A Three-Helix Minibinder on the Flagellar Rod Protein FlgC: A Case Study in Recognition

The target is FlgC, a flagellar basal-body rod protein from Alphaproteobacteria; the sequence shown may be one domain of it. FlgC forms part of the rod at the base of the bacterial flagellum.

Target sequence: MEAMEISRSGLDVEWQRLQVIAANIANMNTTRTADGGAYVAQRLVSGPVEGFQALVQPNASQKGDAPDNGVMVYQIAASNSGTRQVYDPNHPHANDGGYITVPAISQAEEMSLMIKTQRSYEANLVALSAAQQMYSAALQVGRQS

The site is formed mainly by two helical stretches of the target. One runs from Arg8 to Asn27 and continues into a short loop, Met28 to Thr30. The other runs from Gln107 to Gln132. Between them they offer greasy side chains (Leu18, Ile25, Met111, Met114, Leu125), two aromatic ones (Trp15, Tyr121) and a few charges, notably Arg8 and Glu122.

The binder is an 89-residue minibinder. Its first helix lies along the second target stretch, and its second helix covers Trp15, Ala22, Ile25 and Ala26. The loop between them approaches Arg8 and Leu128.

Starting binder sequence: DDEELAKLVKAVAKIFIRIIEPMAKHPFLDKERFERLADEMLKILEKLYDNYPGESEEVKEILKEAIKIIEKYKKKYDDEVFEEEEEEE

This is the structural model for those sequences.
């Protein structure tokens, strides 16, 4: 039960991270959002539940022997990369100088993050599947007794 | 850049396919959570397909295949969960 909840917290976090990364990829060329500006890449920040408590209550982290309580999303924030200017005077969104504002998104960085996130997601899925198999086996033993 | 983008889009599609199969088979997900996950995957894949600027048939084929697979699991999950609930009554 506890192992399943820990693995589930990891799946939830990594799924949200995959969604953020995939949204960045889907919007690499989005020069106009509903708010009127170019899309700005987002980043998910996560970590252990104990680590978040240390950020808001520094004295709570001094022990370092707390049980594993899984992970959580700390925040989803705009990337420091922001936007960049590209010369394209025929573009409908070009300014008076002939420049458009586009997202400053590194394809190589998004690929690296996607791969790392996939690995973490799959590891949590394997752990969850193993925990569920152990729980199911315990139920079968109880039924036969 | 075009090659990097193609790799990135293919990676998204492949990862979504790898995620959806075991999630559809895992009994701990409720119907609403699974449907939300599948719908978000479909939104992203359709946006990638519509916005893909390259000419790679492989990229477009992988995106179409991923959409079909996710729609198939979404439909199968619906039928199986609904039928089990009726039988248990």
């Amino acid at each position: 039960m506890e192992a399943m909840e820990i693995s589930r917290s990891g799946l939830d976090v990594e799924w949200q991270r995959l969604q953020v990364i995939a949204a960045n990829i889907a919007n690499m060329n989005t020069t106009r959002t509903a708010d009127g500006g170019a899309y700005v890449a987002q980043r998910l920040v996560s970590g252990p539940v104990e680590g978040f408590q240390a950020l808001v209550q520094p004295n709570a982290s001094q022990k370092g022997d707390a049980p594993d309580n899984g992970v959580m999303v700390y925040q989803i924030a705009a990337s420091n990369s922001g936007t960049r200017q590209v010369y394209d005077p025929n573009h409908p969104h070009a300014n008076d100088g002939g420049y458009i504002t586009v997202p400053a998104i590194s394809q190589a960085e998004e690929m690296s993050l996607m791969i790392k996130t996939q690995r973490s997601y799959e590891a949590n899925l394997v752990a969850l599947s193993a925990a569920q198999q152990m729980y199911s086996a315990a139920l079968q033993v109880g039924r036969q007794s | 850049d075009d090659e990097e983008l193609a790799k990135l889009v293919k990676a998204v599609a492949k990862i979504f396919i790898r995620i959806i199969e075991p999630m559809a088979k895992h009994p701990f997900l409720d119907k609403e959570r699974f449907e939300r996950l599948a719908d978000e995957m479909l939104k992203i894949l359709e946006k990638l397909y519509d916005n893909y600027p390259g000419e790679s048939e492989e990229v477009k084929e992988i995106l179409k295949e991923a959409i079909k697979i996710i729609e198939k699991y979404k439909k199968k999950y619906d039928d199986e969960v609904f039928e089990e609930e009726e039988e248990e009554e």

Every structure and every outcome described here was computed by a model, and none was measured. Each trial was made on the parent sequence, meaning the best design at that point.

Trial 1. With R33E in place, the target was predicted to be engaged worse than by the parent sequence, which was kept. Arg33, on the binder's second helix, sat close to the target's Arg8, a pairing of like charges. Glu33 reversed the charge, but the model gave it no dependable position. Charge repulsion from Arg8 alone would have suggested the opposite result, so the contacts do not explain the loss.

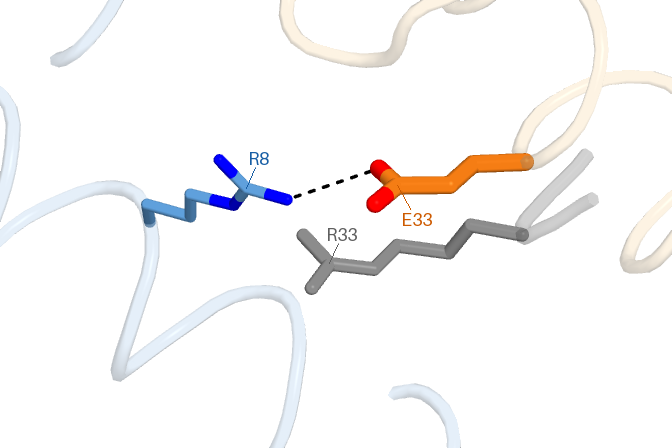
Close-up of R33E beside the target's Arg8, with the old side chain in gray, the new one in orange and the target's residue in blue. Each close-up shows one of several predicted models, with close polar atoms joined by dashes; a bond that most other predictions lack is treated as absent in the text.

Trial 2. The predicted affinity of the E4D variant for the target was maintained, and the parent sequence stayed as it was. Glu4, near the start of the binder's first helix, only grazed the target's Gln107, and Asp4 did the same. The mutation shortened the side chain but kept its negative charge, which probably left little to change at so light a contact.

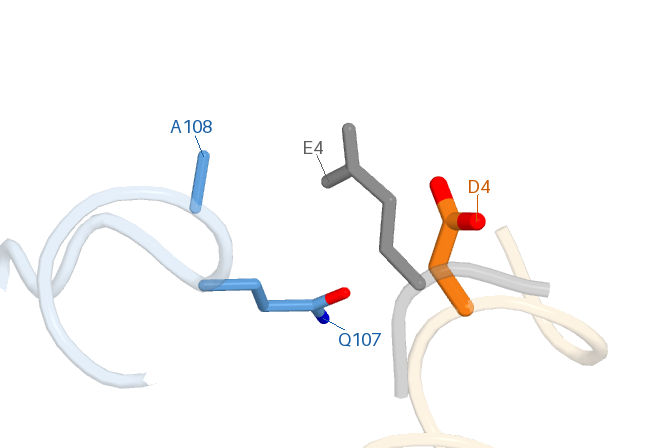
Close-up of E4D near the target's Gln107 and Ala108.

Trial 3. After R18A and F28V together, the binder was predicted to show parity in affinity with the parent sequence, which was retained. Arg18, on the first helix, had formed a salt bridge with the target's Glu122; Ala18 merely brushed Gln118. In the loop, Phe28 had packed on the target's Arg8 and Leu128, and the smaller Val28 kept only Leu128. Contacts were lost without a predicted cost, though the pair cannot show what either mutation did alone.

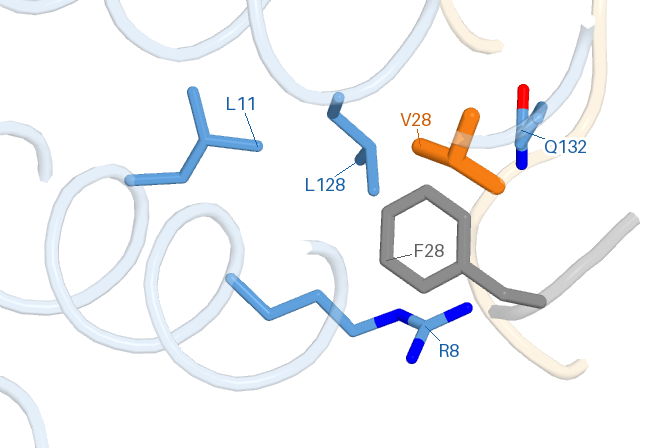
Close-up of F28V with the target's Arg8, Leu11, Leu128 and Gln132.

Trial 4. When I15V was introduced into the parent sequence, predicted binding to the target held steady, and the parent was not replaced. Ile15, midway along the first helix, had packed on the target's Leu18, Met114 and Gln118. Val15 gave up Leu18 and kept the other two. The slightly smaller side chain was still hydrophobic, which may be why the change was tolerated.

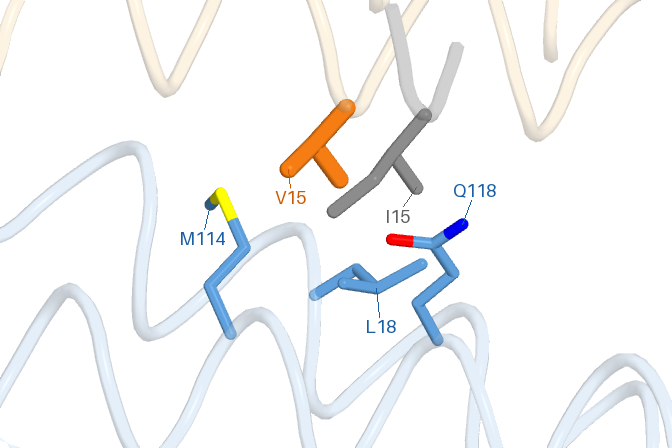
Close-up of I15V with the target's Leu18, Met114 and Gln118.

Trial 5. Against the target, the R18N variant was predicted to perform on par with the parent sequence, which again stood. Arg18's salt bridge with the target's Glu122 disappeared, and the shorter, uncharged Asn18 made only slight contact with Gln118. In this parent, the charge pair seems to have contributed little to the predicted affinity.

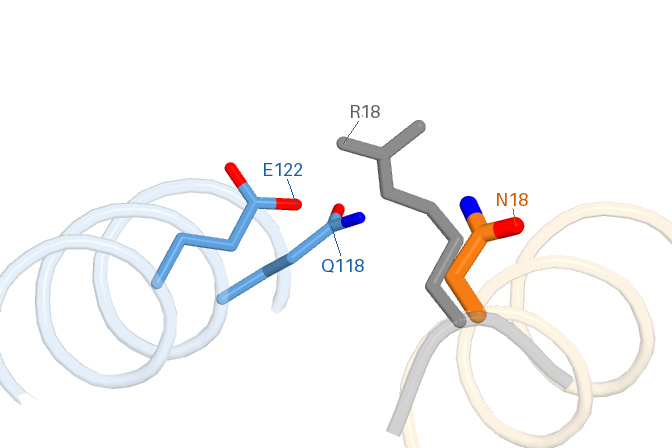
Close-up of R18N with the target's Gln118 and Glu122.

Trial 6. With R33F in place, the target was predicted to be engaged worse than by the parent sequence, so Arg33 remained. The mutation replaced a positive charge near the target's Arg8 with a neutral aromatic ring, for which the model found no reliable placement. As with Glu33, removing the like charge brought no predicted benefit, and the contacts do not say why.

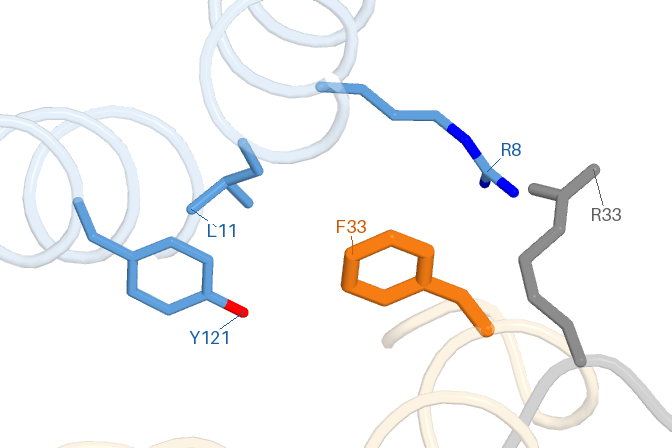
Close-up of R33F with the target's Arg8, Leu11 and Tyr121.

Trial 7. The predicted affinity of the P22R variant for the target increased, and Arg22 was carried forward in a new parent sequence. Pro22, near the end of the first helix, had packed on the target's Leu125. Arg22 kept that contact and added both packing and a salt bridge with Glu122. Binder residues Met23 and Phe28 also came to rest on Leu125. The added opposite-charge pairing is a likely reason for the gain.

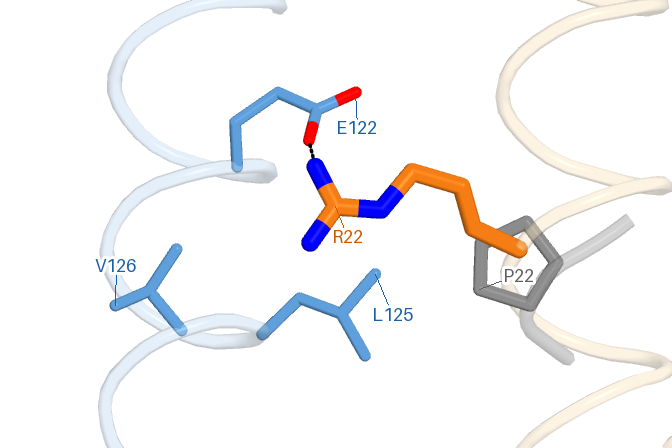
Close-up of P22R with the target's Glu122, Leu125 and Val126.

Trial 8. After F16V and F28Y together, the binder was predicted to show a loss in affinity relative to the parent sequence, which was kept. Phe16, on the first helix, had packed on the target's Trp15, whereas Val16 only skimmed Leu18. In the loop, Phe28 had touched Leu125, Leu128 and Gln132; Tyr28 kept Gln132 alone. The binder's Met41 gained Leu18, while Met23 lost Leu125. Less hydrophobic contact may underlie the loss, but the two mutations cannot be separated.

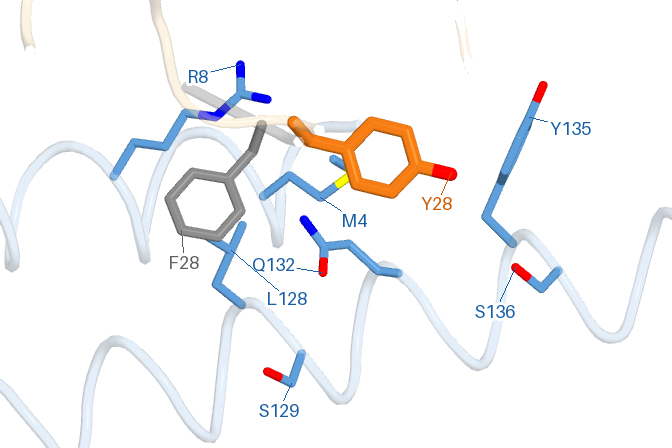
Close-up of F28Y with nearby target residues including Arg8, Leu128, Ser129 and Gln132.

Trial 9. When M23A was introduced into the parent sequence, predicted binding to the target improved, and Ala23 joined Arg22 in the new parent. Met23, close to the end of the first helix, had packed on the target's Leu125; the much smaller Ala23 scarcely reached it. A contact was therefore given up while the prediction rose, and the listed contacts do not explain the gain.

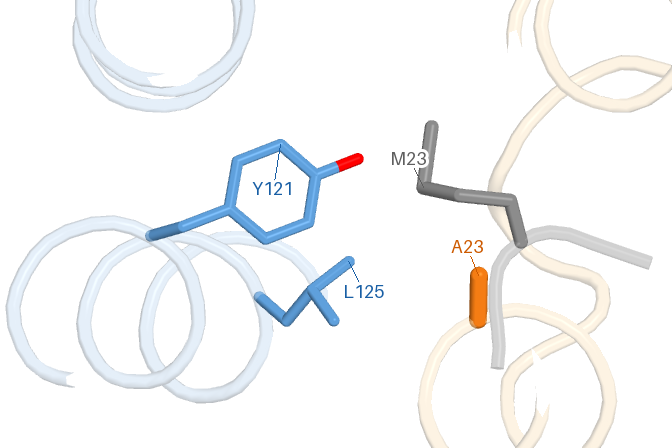
Close-up of M23A with the target's Tyr121 and Leu125.

Trial 10. Against the target, the E4Y variant was predicted to perform worse than the parent sequence, which was retained with Glu4. Glu4 now packed on the target's Gln107. Tyr4 held that contact and added Ala108, and the backbone of the binder's Phe28 gained a hydrogen bond to Arg8. More contacts thus accompanied a poorer prediction; the larger, uncharged ring may simply suit this edge less well.

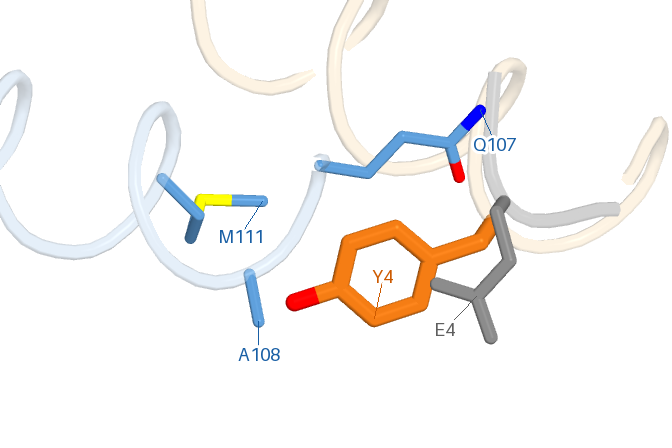
Close-up of E4Y with the target's Gln107, Ala108 and Met111.

Trial 11. With L8Y and V9Y both in place, the target was predicted to be engaged worse than by the parent sequence, which did not change. Leu8, on the first helix, had packed on the target's Ile25, Met28, Gln107, Glu110 and Met111. Tyr8 kept Gln107 and Met111, added Ala108 and hydrogen-bonded to that residue's backbone. Val9 had barely met Ile25, on which Tyr9 packed. The bulk of Tyr8 may have fitted poorly where Leu8 had sat, though Tyr9 could also be responsible.

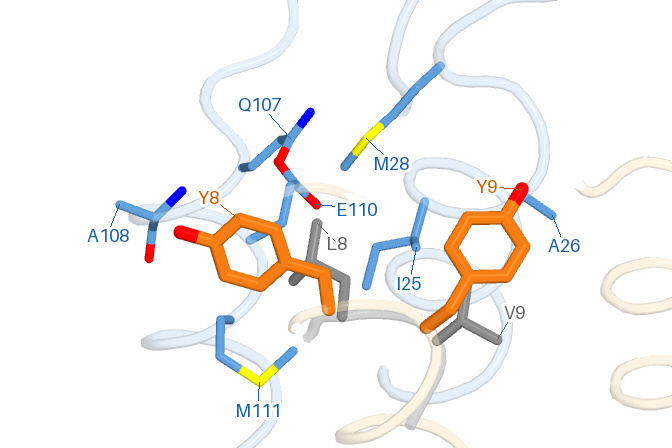
Close-up of L8Y and V9Y with target residues including Ile25, Met28, Gln107, Ala108 and Met111.

Trial 12. The predicted affinity of the variant carrying F28P and E57D was maintained, and neither mutation was adopted. Phe28, in the loop, had packed on the target's Gln132. Pro28 packed on Leu128 instead, and its backbone hydrogen-bonded to Gln132, while the binder's His26 lost a hydrogen bond to Ser129. Residue 57, on the third helix, had no steady target contact as Glu or Asp. The gains and losses around the loop may have roughly balanced.

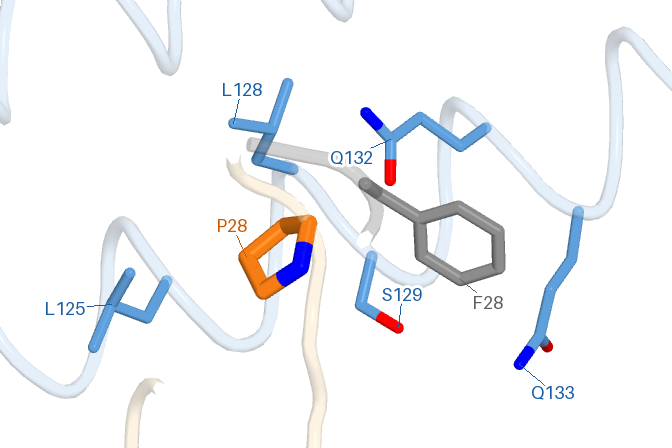
Close-up of F28P with the target's Leu125, Leu128, Ser129, Gln132 and Gln133.

Trial 13. After L48M, the binder was predicted to show a large loss in affinity relative to the parent sequence, and Leu48 was kept. Leu48, on the second helix, packed on the target's Ile25 and Ala26. Met48 touched both and added Ala22. Both side chains are hydrophobic, and the contact list offers no explanation for so large a drop.

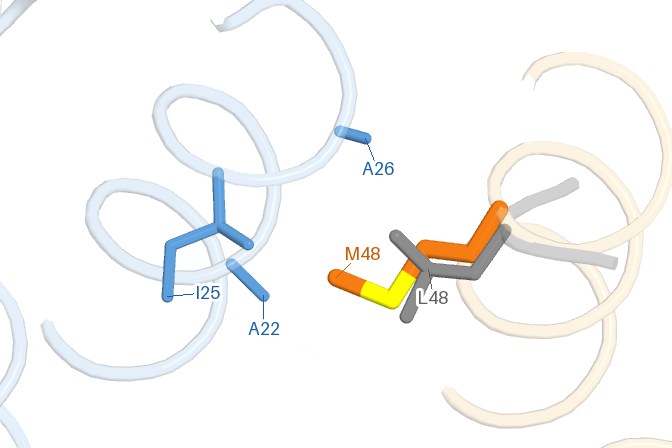
Close-up of L48M with the target's Ala22, Ile25 and Ala26.

Trial 14. When R18Q was introduced into the parent sequence, predicted binding to the target declined sharply, and Arg18 stayed. Arg18 had packed on the target's Glu122 and formed a salt bridge with it; Gln18 instead hydrogen-bonded to Gln118. Losing the positive charge may have mattered here, but Ala18 and Asn18 also lost it, without predicted cost, in the earlier parent. The contacts do not settle that difference.

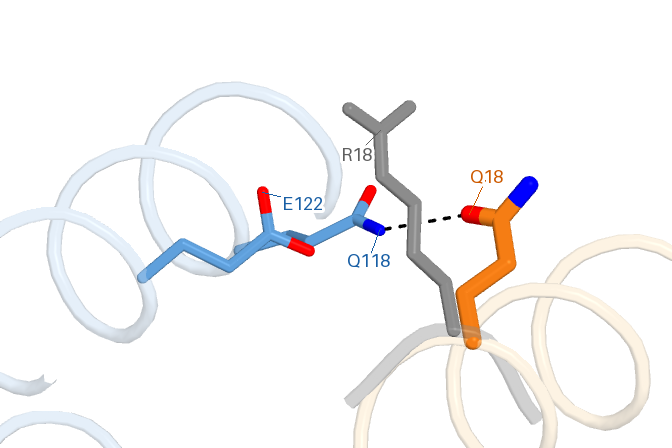
Close-up of R18Q with the target's Gln118 and Glu122.

Trial 15. Against the target, the L8F variant was predicted to perform far worse than the parent sequence, which was kept. Phe8 retained all five of Leu8's target contacts: Ile25, Met28, Gln107, Glu110 and Met111. Elsewhere, however, the binder's Glu4 lost Gln107, Arg18 lost its packing on Glu122, and Glu40 lost a hydrogen bond to Trp15. The larger ring may have disturbed the fit around it.

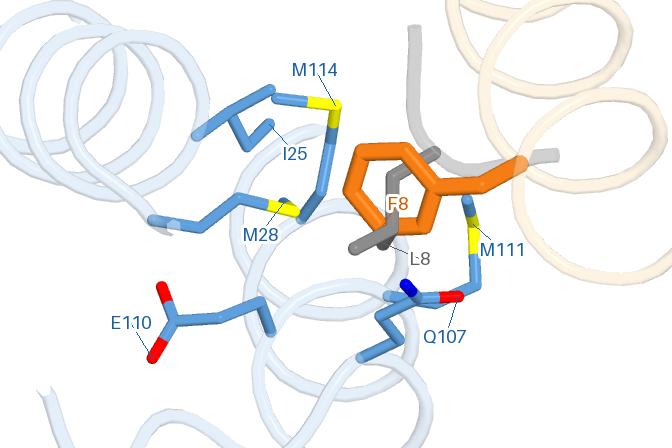
Close-up of L8F with target residues including Ile25, Met28, Gln107, Glu110 and Met111.

Trial 16. With I19V in place, the target was predicted to be engaged far worse than by the parent sequence, so Ile19 remained. Ile19, on the first helix, packed on the target's Tyr121, and so did Val19; the binder's Glu40 also gained packing on Gln19. Val is slightly smaller and may fill the space less fully, but the contacts alone do not account for the size of the loss.

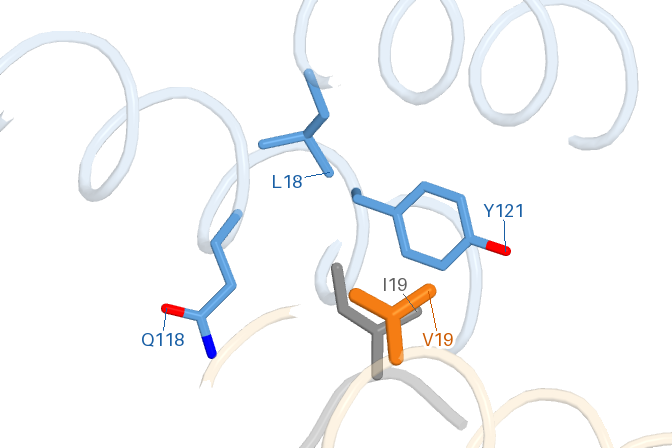
Close-up of I19V with the target's Leu18, Gln118 and Tyr121.

Trial 17. The predicted affinity of the variant carrying E40D and N51R increased, and both mutations were carried forward. On the second helix, Glu40 had hydrogen-bonded to the target's Trp15 and Gln19 and packed on Trp15. Asp40 kept the bond to Trp15 and packed on both. Asn51 had only skirted Ala26, whereas Arg51 hydrogen-bonded to Asn27 and Thr30. The binder's Ala11 also gained Met114. Arg51's longer polar reach may have helped, but the pair was not tested apart.

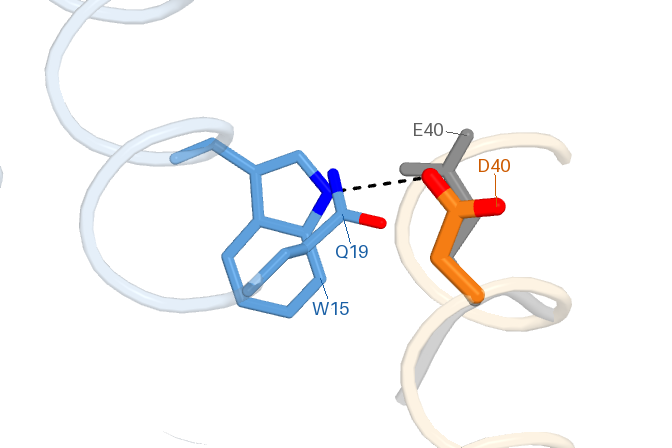
Close-up of E40D with the target's Trp15 and Gln19.

The best design overall was the product of trial 17. It carries P22R, M23A, E40D and N51R, and its predicted affinity is far better than that of the starting binder.

Final binder sequence: DDEELAKLVKAVAKIFIRIIERAAKHPFLDKERFERLADDMLKILEKLYDRYPGESEEVKEILKEAIKIIEKYKKKYDDEVFEEEEEEE

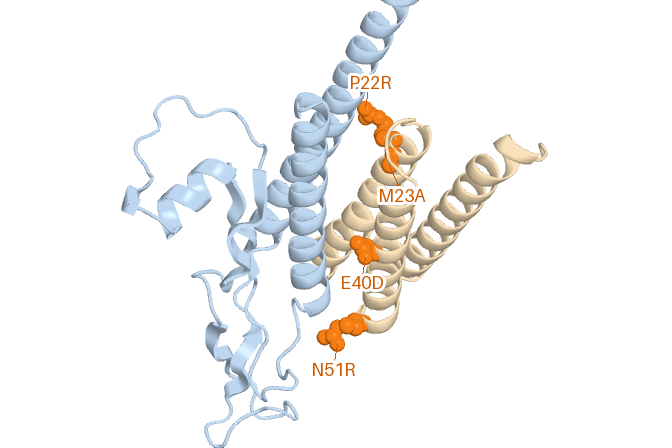
The whole final complex, with the target in pale blue, the binder in pale orange and the side chains that differ from the start as orange spheres.

For this target, the predictions favor a hydrophobic core of closely fitted side chains. Leu8, Ile19 and Leu48 carry much of it: Phe8, Val19 and Met48 each brought a large predicted loss while keeping the original contacts, so touching the right residues was not enough. Position 15 was more forgiving, accepting Val in the starting binder. An aromatic residue at 16 suits the target's Trp15, although its replacement was tried only alongside F28Y.

Around the target's Glu122, the predictions favor positive charge. Arg22 was supported by a single mutation. Arg18 was favored over Gln in the later parent, but was dispensable in the starting one. Arg33 is also best kept, since Glu and Phe both fared worse; in the final model it lies near Arg8 but forms a salt bridge with the target's Asp12.

At the edges, a small Ala at 23 was favored over Met, and a short acidic side chain at 4 over Tyr. Loop position 28 tolerated Val and Pro in paired trials, while Tyr appeared only in a losing pair. Asp40 and Arg51 are favored together, with their separate shares unknown. What the predictions advise against is added bulk at position 8, even subtle reshaping at 19 or 48, and judging a mutation by its number of contacts.